The surface this nanobody covers is made of a short helical stretch and the strands beside it, on a DUF2158 domain-containing protein from Bacteroidota. Every structure and every change in binding described here comes from computation, and none has been measured.

Target sequence: MQYKAGDKVQLISGGPEMTVKGVLGTDELTKMENFALRNSGGSDGDVYCQWFNGTKLEGGVFKPKMLKKLE

Starting nanobody: QVQLQESGGGLVQPGGSLRLSCAASGSWSESNNHGWYRQAPGKQRELVAAIDSEGSHFYADSVKGRFTISRDNAKNTVYLQMNSLKPEDTAVYYCTAFFIRGALFYWGQGTQVTVSS

Here is the predicted structure of the unmutated complex.
């Protein structure tokens, strides 16, 4: 499993540091989150991430190959 | 922000029907996802039904064929039609909303459903 909840990641192209909330299709996400993400075009194995834009918490789902781990 | 208000709970005999309503107020979005969870005494909260912005739905196996989730975007309201109710359906039912891009999960206060003779 390449990513797990709590990992720090960033898009390969740049942008803000993001935190992995969970991997689609795992128990790291609730059943409703899995349902919603699958129906919005997500595939199992995709990574649901959160980040701050100023004080605003934002979220999105990304293909694993678009991300890199930060250490 | 979004506020969720459930209604329609109550006491019903086995085999009966109830319709739960969940009115959303505040910054409602037709692109949000909605669901109904329930929690019986001493048990963990479980997802019963969900509906996405396109009308696609999910049902737990325990309610499939008996419960129907629907939404009326003009009224900012989500419904759970519960038919053929069983004592096992007794629980507090919570309406939820999930905004993928806002990473936000909202919960209502819950409405009690009791199925008893």
């Amino acid at each position: 499993m390449q990513y797990k909840a709590g990992d720090k990641v960033q898009l390969i192209s740049g942008g803000p540091e993001m935190t992995v909330k969970g991997v689609l299709g795992t128990d790291e996400l609730t059943k409703m989150e899995n349902f919603a993400l699958r129906n919005s075009g997500g595939s199992d194995g995709d990574v649901y991430c959160q980040w701050f834009n100023g004080t605003k918490l934002e979220g999105g789902v990304f293909k694993p190959k678009m991300l890199k781990k930060l250490e | 922000q979004v506020q969720l208000q459930e209604s329609g709970g109550g006491l019903v005999q086995p085999g009966g029907s109830l319709r739960l309503s969940c009115a959303a107020s505040g910054s409602w979005s037709e692109s949000n996802n909605h669901g109904w969870y329930r929690q019986a005494p001493g048990k963990q909260r479980e997802l019963v039904a969900a509906i996405d912005s396109e009308g696609s739905h999910f049902y737990a196996d325990s309610v499939k064929g008996r419960f129907t989730i629907s939404r009326d975007n003009a009224k900012n309201t989500v419904y759970l039609q519960m038919n053929s109710l069983k004592p096992e359906d007794t629980a507090v039912y919570y309406c939820t909303a999930f905004f993928i891009r806002g990473a936000l999960f909202y919960w209502g206060q819950g409405t009690q459903v009791t199925v008893s003779s």

Residues are numbered sequentially along each chain, not by an antibody scheme. Each mutant is made from the current lead and compared with it, beginning with the starting nanobody.

## Mutant R101Y

Q: The starting design has no reliable placement on the target, so the contacts of R101 in CDR3 are unknown. What does trading its charge for an aromatic ring do?

A: Predicted binding is about the same, and R101 stays. The placement remains uncertain, leaving no contacts to interpret.

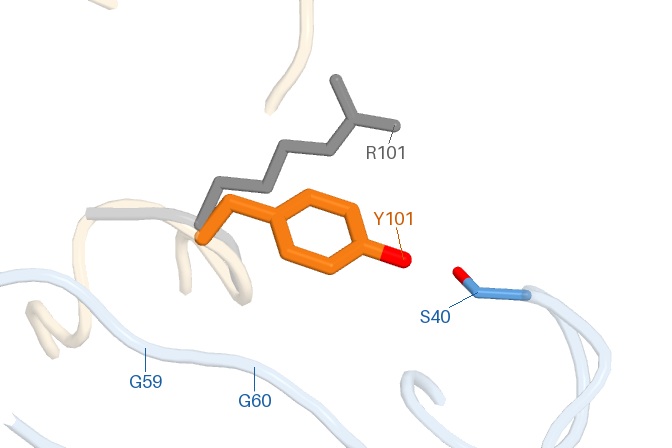
R101Y near target S40, G59 and G60, with the old side chain gray, the new one orange and target residues blue. Dashes in these pictures mark polar contacts in a single prediction; the discussion ignores those that don't recur across predictions.

## Mutant S56N

Q: S56 in CDR2 likewise has no contacts that can be trusted. How does the longer amide of asparagine fare?

A: S56N is predicted to boost binding and becomes the current lead. The nanobody now has a credible position, with N56 resting against the target's N39. The extra reach may help a polar side chain meet this polar part of the helix.

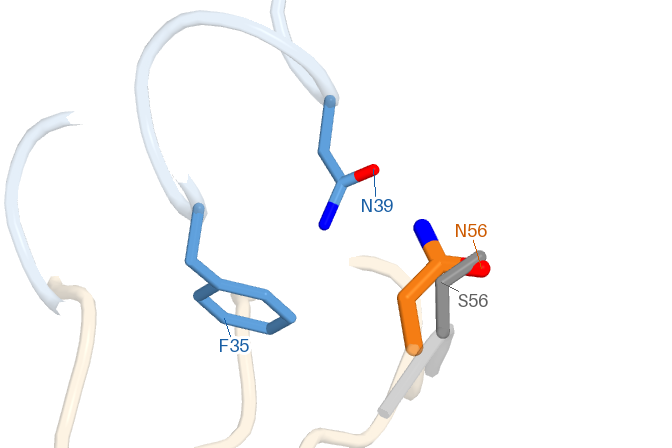
S56N with target F35 and N39.

## Mutant F58G

Q: F58 in CDR2 lies against the target's F35. What happens when glycine removes the side chain?

A: The mutant is expected to be a weaker binder, so F58 is kept. The complex can no longer be modelled with confidence. Contact between the two aromatic residues probably helps anchor CDR2, though glycine may also loosen the backbone.

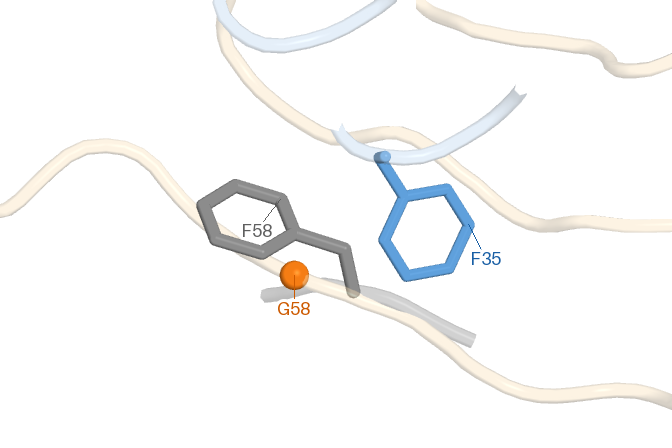
F58G with target F35.

## Mutant G102T

Q: G102 in CDR3 only grazes the target's Q50, L57, E58 and G59. What comes of a branched, polar threonine here?

A: G102T comes out far ahead in the prediction and takes over as the current lead. The backbone of T102 hydrogen-bonds to the target's Q50. Threonine restricts the backbone more than glycine does, and may hold the loop in a shape that suits this bond.

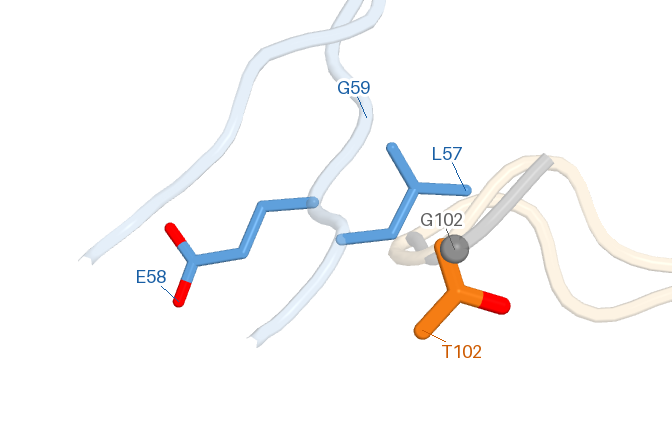
G102T with target L57, E58 and G59.

## Mutant T102V

Q: T102 makes that backbone bond to the target's Q50. Valine has a similar shape, with a methyl in place of the hydroxyl. How does it compare?

A: The calculation disfavors it, and T102 remains. V102 merely brushes the target's Q50, L57, E58 and G59, without the bond, and the nanobody's A50 loses touch with the target's M32. Branching alone is evidently not enough. The hydroxyl seems to matter, perhaps indirectly, since the bond itself comes from the backbone.

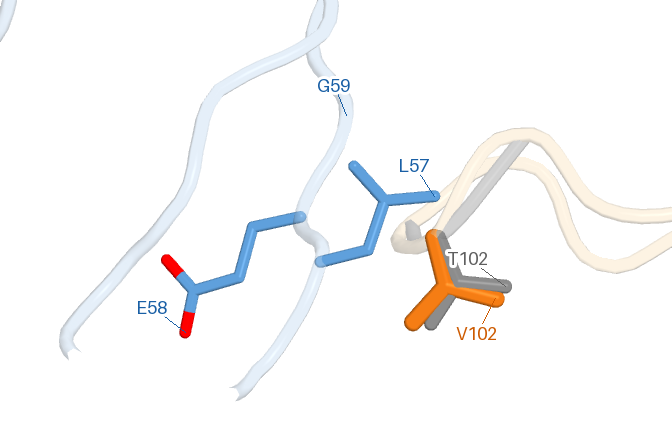
T102V with target L57, E58 and G59.

## Mutant F98L

Q: F98 in CDR3 nestles among the target's M32, E33, A36 and Y48. What is the effect of leucine, still hydrophobic but smaller?

A: F98L is predicted to diminish binding and is dropped. L98 reaches only M32 and E33. In CDR2, A50 also parts from the target's M32, and N56 from F35 and N39. The ring probably spans helix and strand in a way that steadies the wider interface.

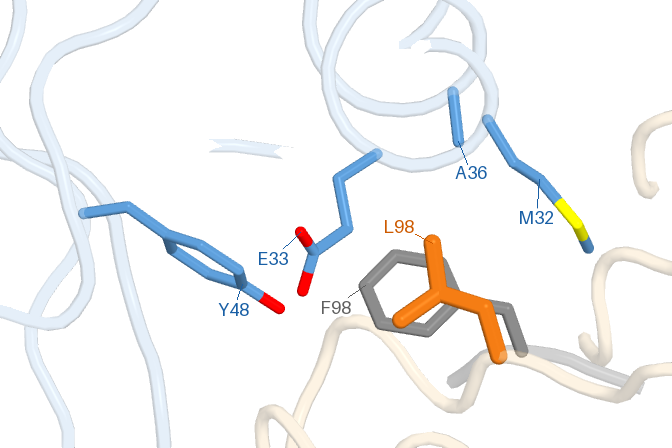
F98L with target M32, E33, A36 and Y48.

## Mutant A50L

Q: The nanobody's A50, in CDR2, sits against the target's M32 and F35. How does a larger hydrophobic side chain do there?

A: A50L scores below the current lead, which keeps alanine. L50 touches the same residues, but framework L47 loses the target's M32 and N56 loses N39. The added bulk likely nudges the helix away from neighboring nanobody residues.

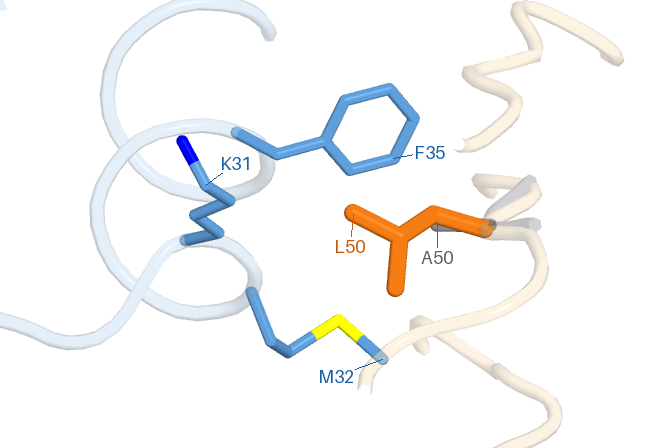
A50L with target K31, M32 and F35.

## Mutant F98Y

Q: The ring of F98 contacts the target's M32, E33, A36 and Y48. What does adding a hydroxyl to it do?

A: This mutant comes out behind in the prediction, so phenylalanine stays. Y98 keeps those contacts and adds a hydrogen bond to Y48, so the contacts alone do not explain the result. Burying a polar group may cost more than the bond returns.

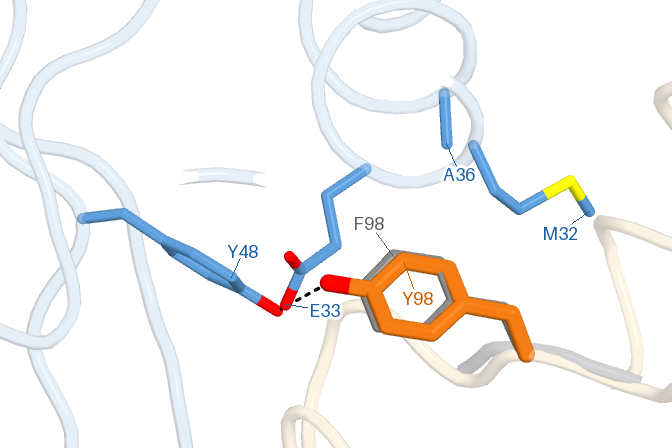
F98Y with target M32, E33, A36 and Y48.

## Mutant A103G

Q: A103 in CDR3 presses against the target's K21, Y48 and Q50. What follows from taking away its methyl group?

A: A103G is expected to be a stronger binder and is the new current lead. The backbone of G103 hydrogen-bonds to the target's K21 and Y48. Without a side chain, the loop can probably lie closer to the strands or bend more freely toward them.

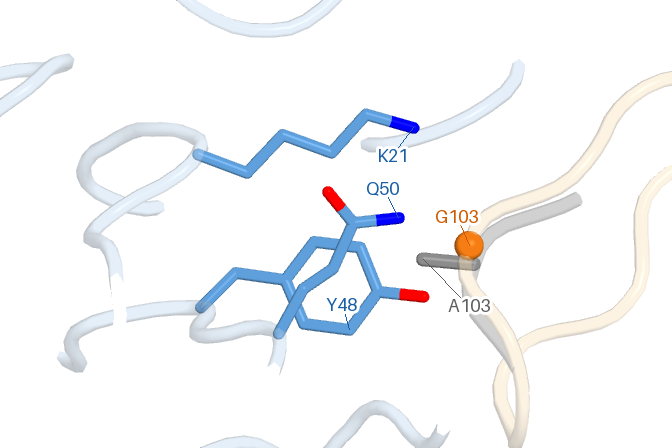
A103G with target K21, Y48 and Q50.

## Mutant G103R

Q: G103 bonds through its backbone to the target's K21 and Y48. How does a long, positively charged arginine fare in its place?

A: Predicted binding is greatly diminished, and G103 is retained. No dependable binding position emerges. A site that prefers glycine to alanine probably has no room for arginine, whose charge could also be repelled by K21.

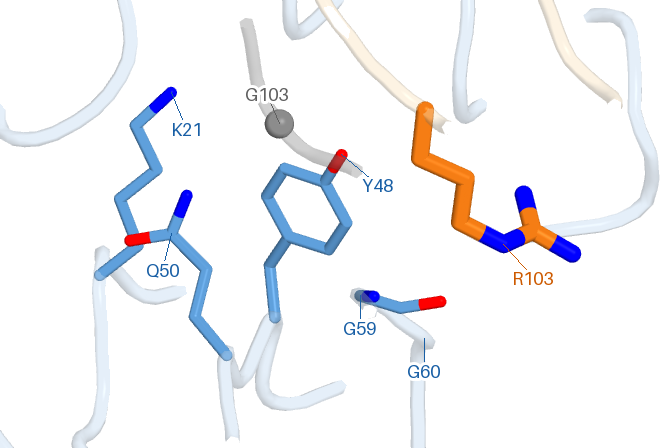
G103R laid onto the earlier design's pose, with target K21, Y48, Q50, G59 and G60.

## Mutant F99W

Q: F99 in CDR3 makes only glancing contact with the target's Y48. What does the larger ring of tryptophan change?

A: F99W is disfavored by the calculation and set aside. W99 has just as little contact with Y48, so the interface offers no explanation. The bigger ring may disturb the loop itself.

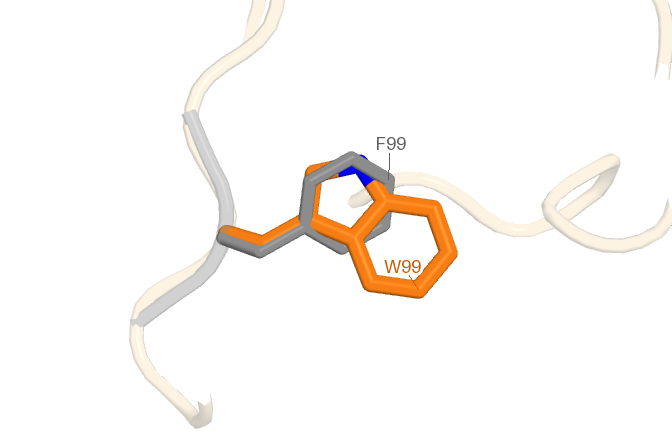
F99W, with no target residue close enough to be drawn.

## Mutant I100L

Q: I100 in CDR3 leans on the target's A36 and L37 while its backbone hydrogen-bonds to Y48. How does its isomer leucine compare?

A: The prediction puts I100L behind, and isoleucine stays. L100 keeps the same partners and the bond, so the cause is unclear. Isoleucine branches nearer the backbone, which may give a closer fit or a firmer loop.

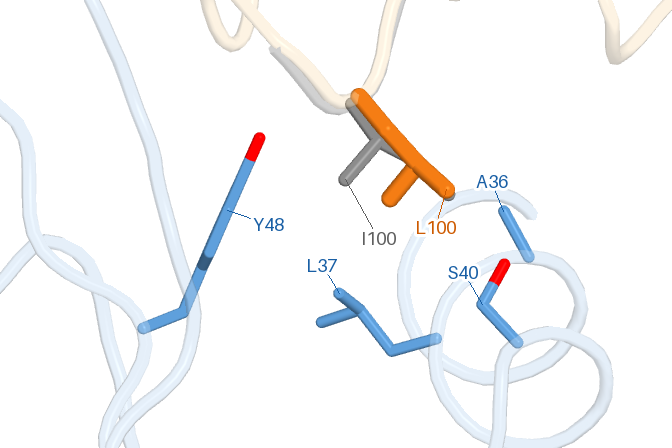
I100L with target A36, L37, S40 and Y48.

## Mutant D52S

Q: D52 in CDR2 touches the target's F35 and hydrogen-bonds to N39. What happens with a shorter, uncharged serine?

A: The calculation finds little difference, and the current lead keeps D52. S52 contacts F35 and N39 without the bond, while the nanobody's N56 gains a hydrogen bond to N39. That handover may make up for the loss.

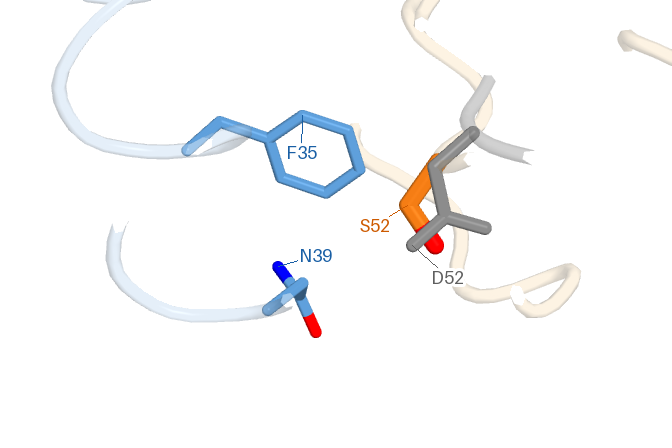
D52S with target F35 and N39.

## Mutant R101E

Q: In the current lead, R101 forms a hydrogen bond with the target's G59, backbone to backbone. What does reversing its charge do?

A: R101E comes out level in the prediction and is not carried forward. E101 makes the same bond. The position seems to contribute through its main chain, which also fits the earlier neutral result with tyrosine.

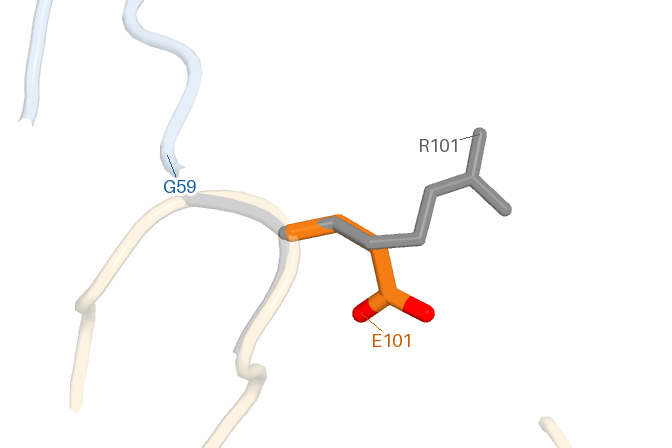
R101E with target G59.

## Mutant H34L

Q: H34 in CDR1 just brushes the target's M32. How does hydrophobic leucine do near that methionine?

A: Expected binding is essentially unchanged, so H34 stays. L34 also only skims M32, and probably sits too far away for its greater hydrophobicity to count.

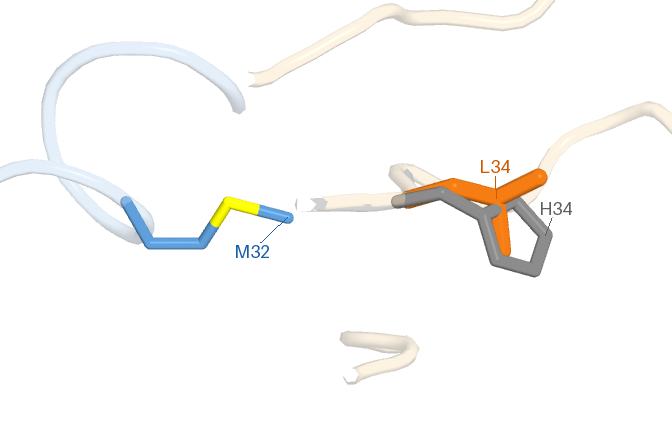
H34L with target M32.

## Mutant F105N

Q: F105 in CDR3 rests on the target's M32 and E33. What results from swapping the ring for a small polar amide?

A: F105N scores about even with the current lead, which keeps F105. N105 hydrogen-bonds to E33, and the nanobody's F98 gains contact with the target's L37 while losing Y48. The polar bond may roughly offset the lost packing.

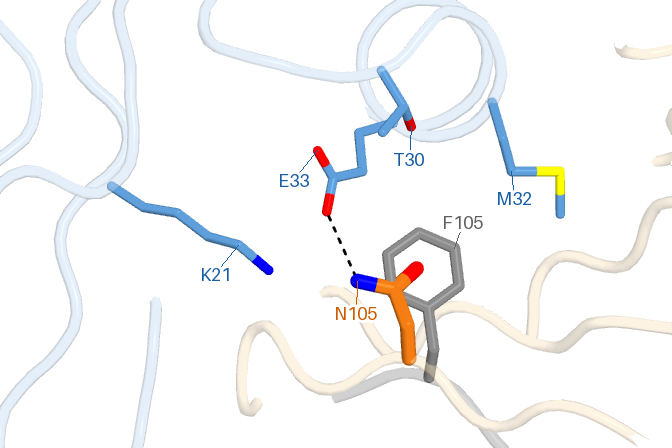
F105N with target K21, T30, M32 and E33.

## Mutant D52Y

Q: D52 lies against the target's F35 and bonds to N39. What does a bulky tyrosine do at this spot?

A: D52Y is expected to be a weaker binder and is not kept. Y52 touches F35, N39 and S40, and N56 again picks up a bond to N39, but the nanobody's F98 loses the target's M32. Since serine is tolerated, the likely trouble is size, with the ring shifting the helix against CDR3.

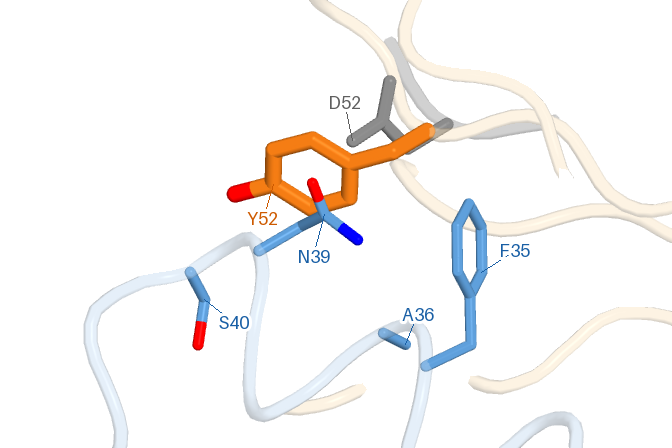
D52Y with target F35, A36, N39 and S40.

## Mutant H57T

Q: H57 in CDR2 has only marginal contact with the target's F35. How does the smaller threonine compare?

A: The calculation favors neither, and H57 remains. T57 is similarly peripheral, which probably explains the tolerance. Framework Y37 loses contact with the target's M32, at no evident cost in the prediction.

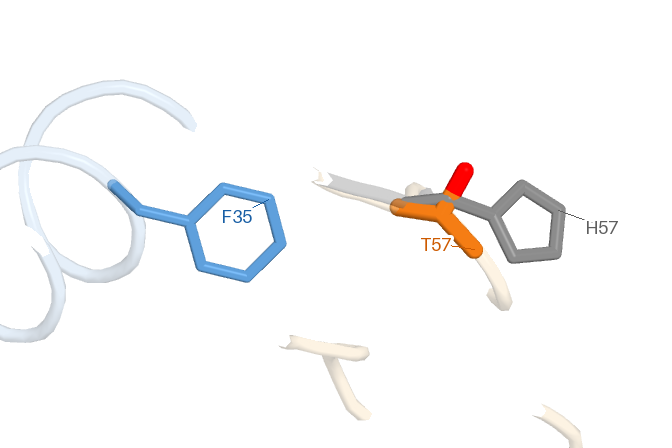
H57T with target F35.

## The resulting design

The best design carries S56N, G102T and A103G. It is expected to be a far stronger binder than the starting nanobody, and its interface is modelled with confidence.

Final nanobody: QVQLQESGGGLVQPGGSLRLSCAASGSWSESNNHGWYRQAPGKQRELVAAIDSEGNHFYADSVKGRFTISRDNAKNTVYLQMNSLKPEDTAVYYCTAFFIRTGLFYWGQGTQVTVSS

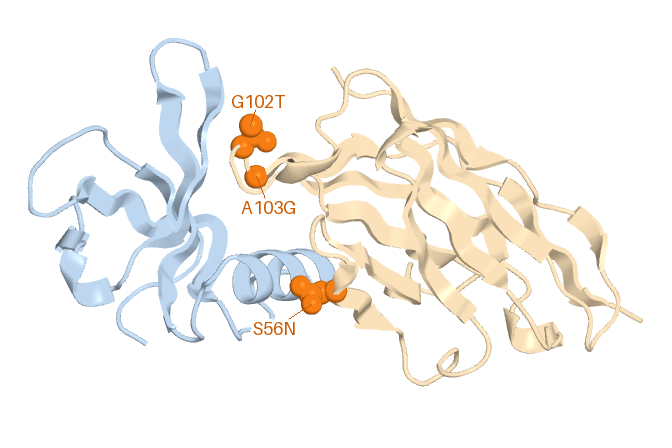
The whole final complex, with the target pale blue, the nanobody pale orange and the side chains that differ from the start as orange spheres.

## What this target wants

On the target's helix, the predictions favor closely fitted hydrophobic contact around M32, F35 and A36. The nanobody supplies it with phenylalanine at 58 and 98, isoleucine at 100 and a small alanine at 50, supported by framework Y37 and L47. Beside the target's N39, they favor modest polar side chains: asparagine at 56, and aspartate or serine at 52.

On the target's strands, the modelled interface relies on the CDR3 backbone, with positions 100 to 103 hydrogen-bonding to K21, Y48, Q50 and G59, while the nanobody's L104 packs against the target's L57. Threonine is favored at 102 and glycine at 103. Nanobody positions 34, 57, 101 and 105 tolerate the replacements tried.

The predictions argue against added bulk at nanobody positions 50, 52, 99 and above all 103, and against removing the ring at 58 or 98. Even close substitutes are disfavored at 98, 100 and 102, so neither similar chemistry nor an extra hydrogen bond guarantees better predicted binding.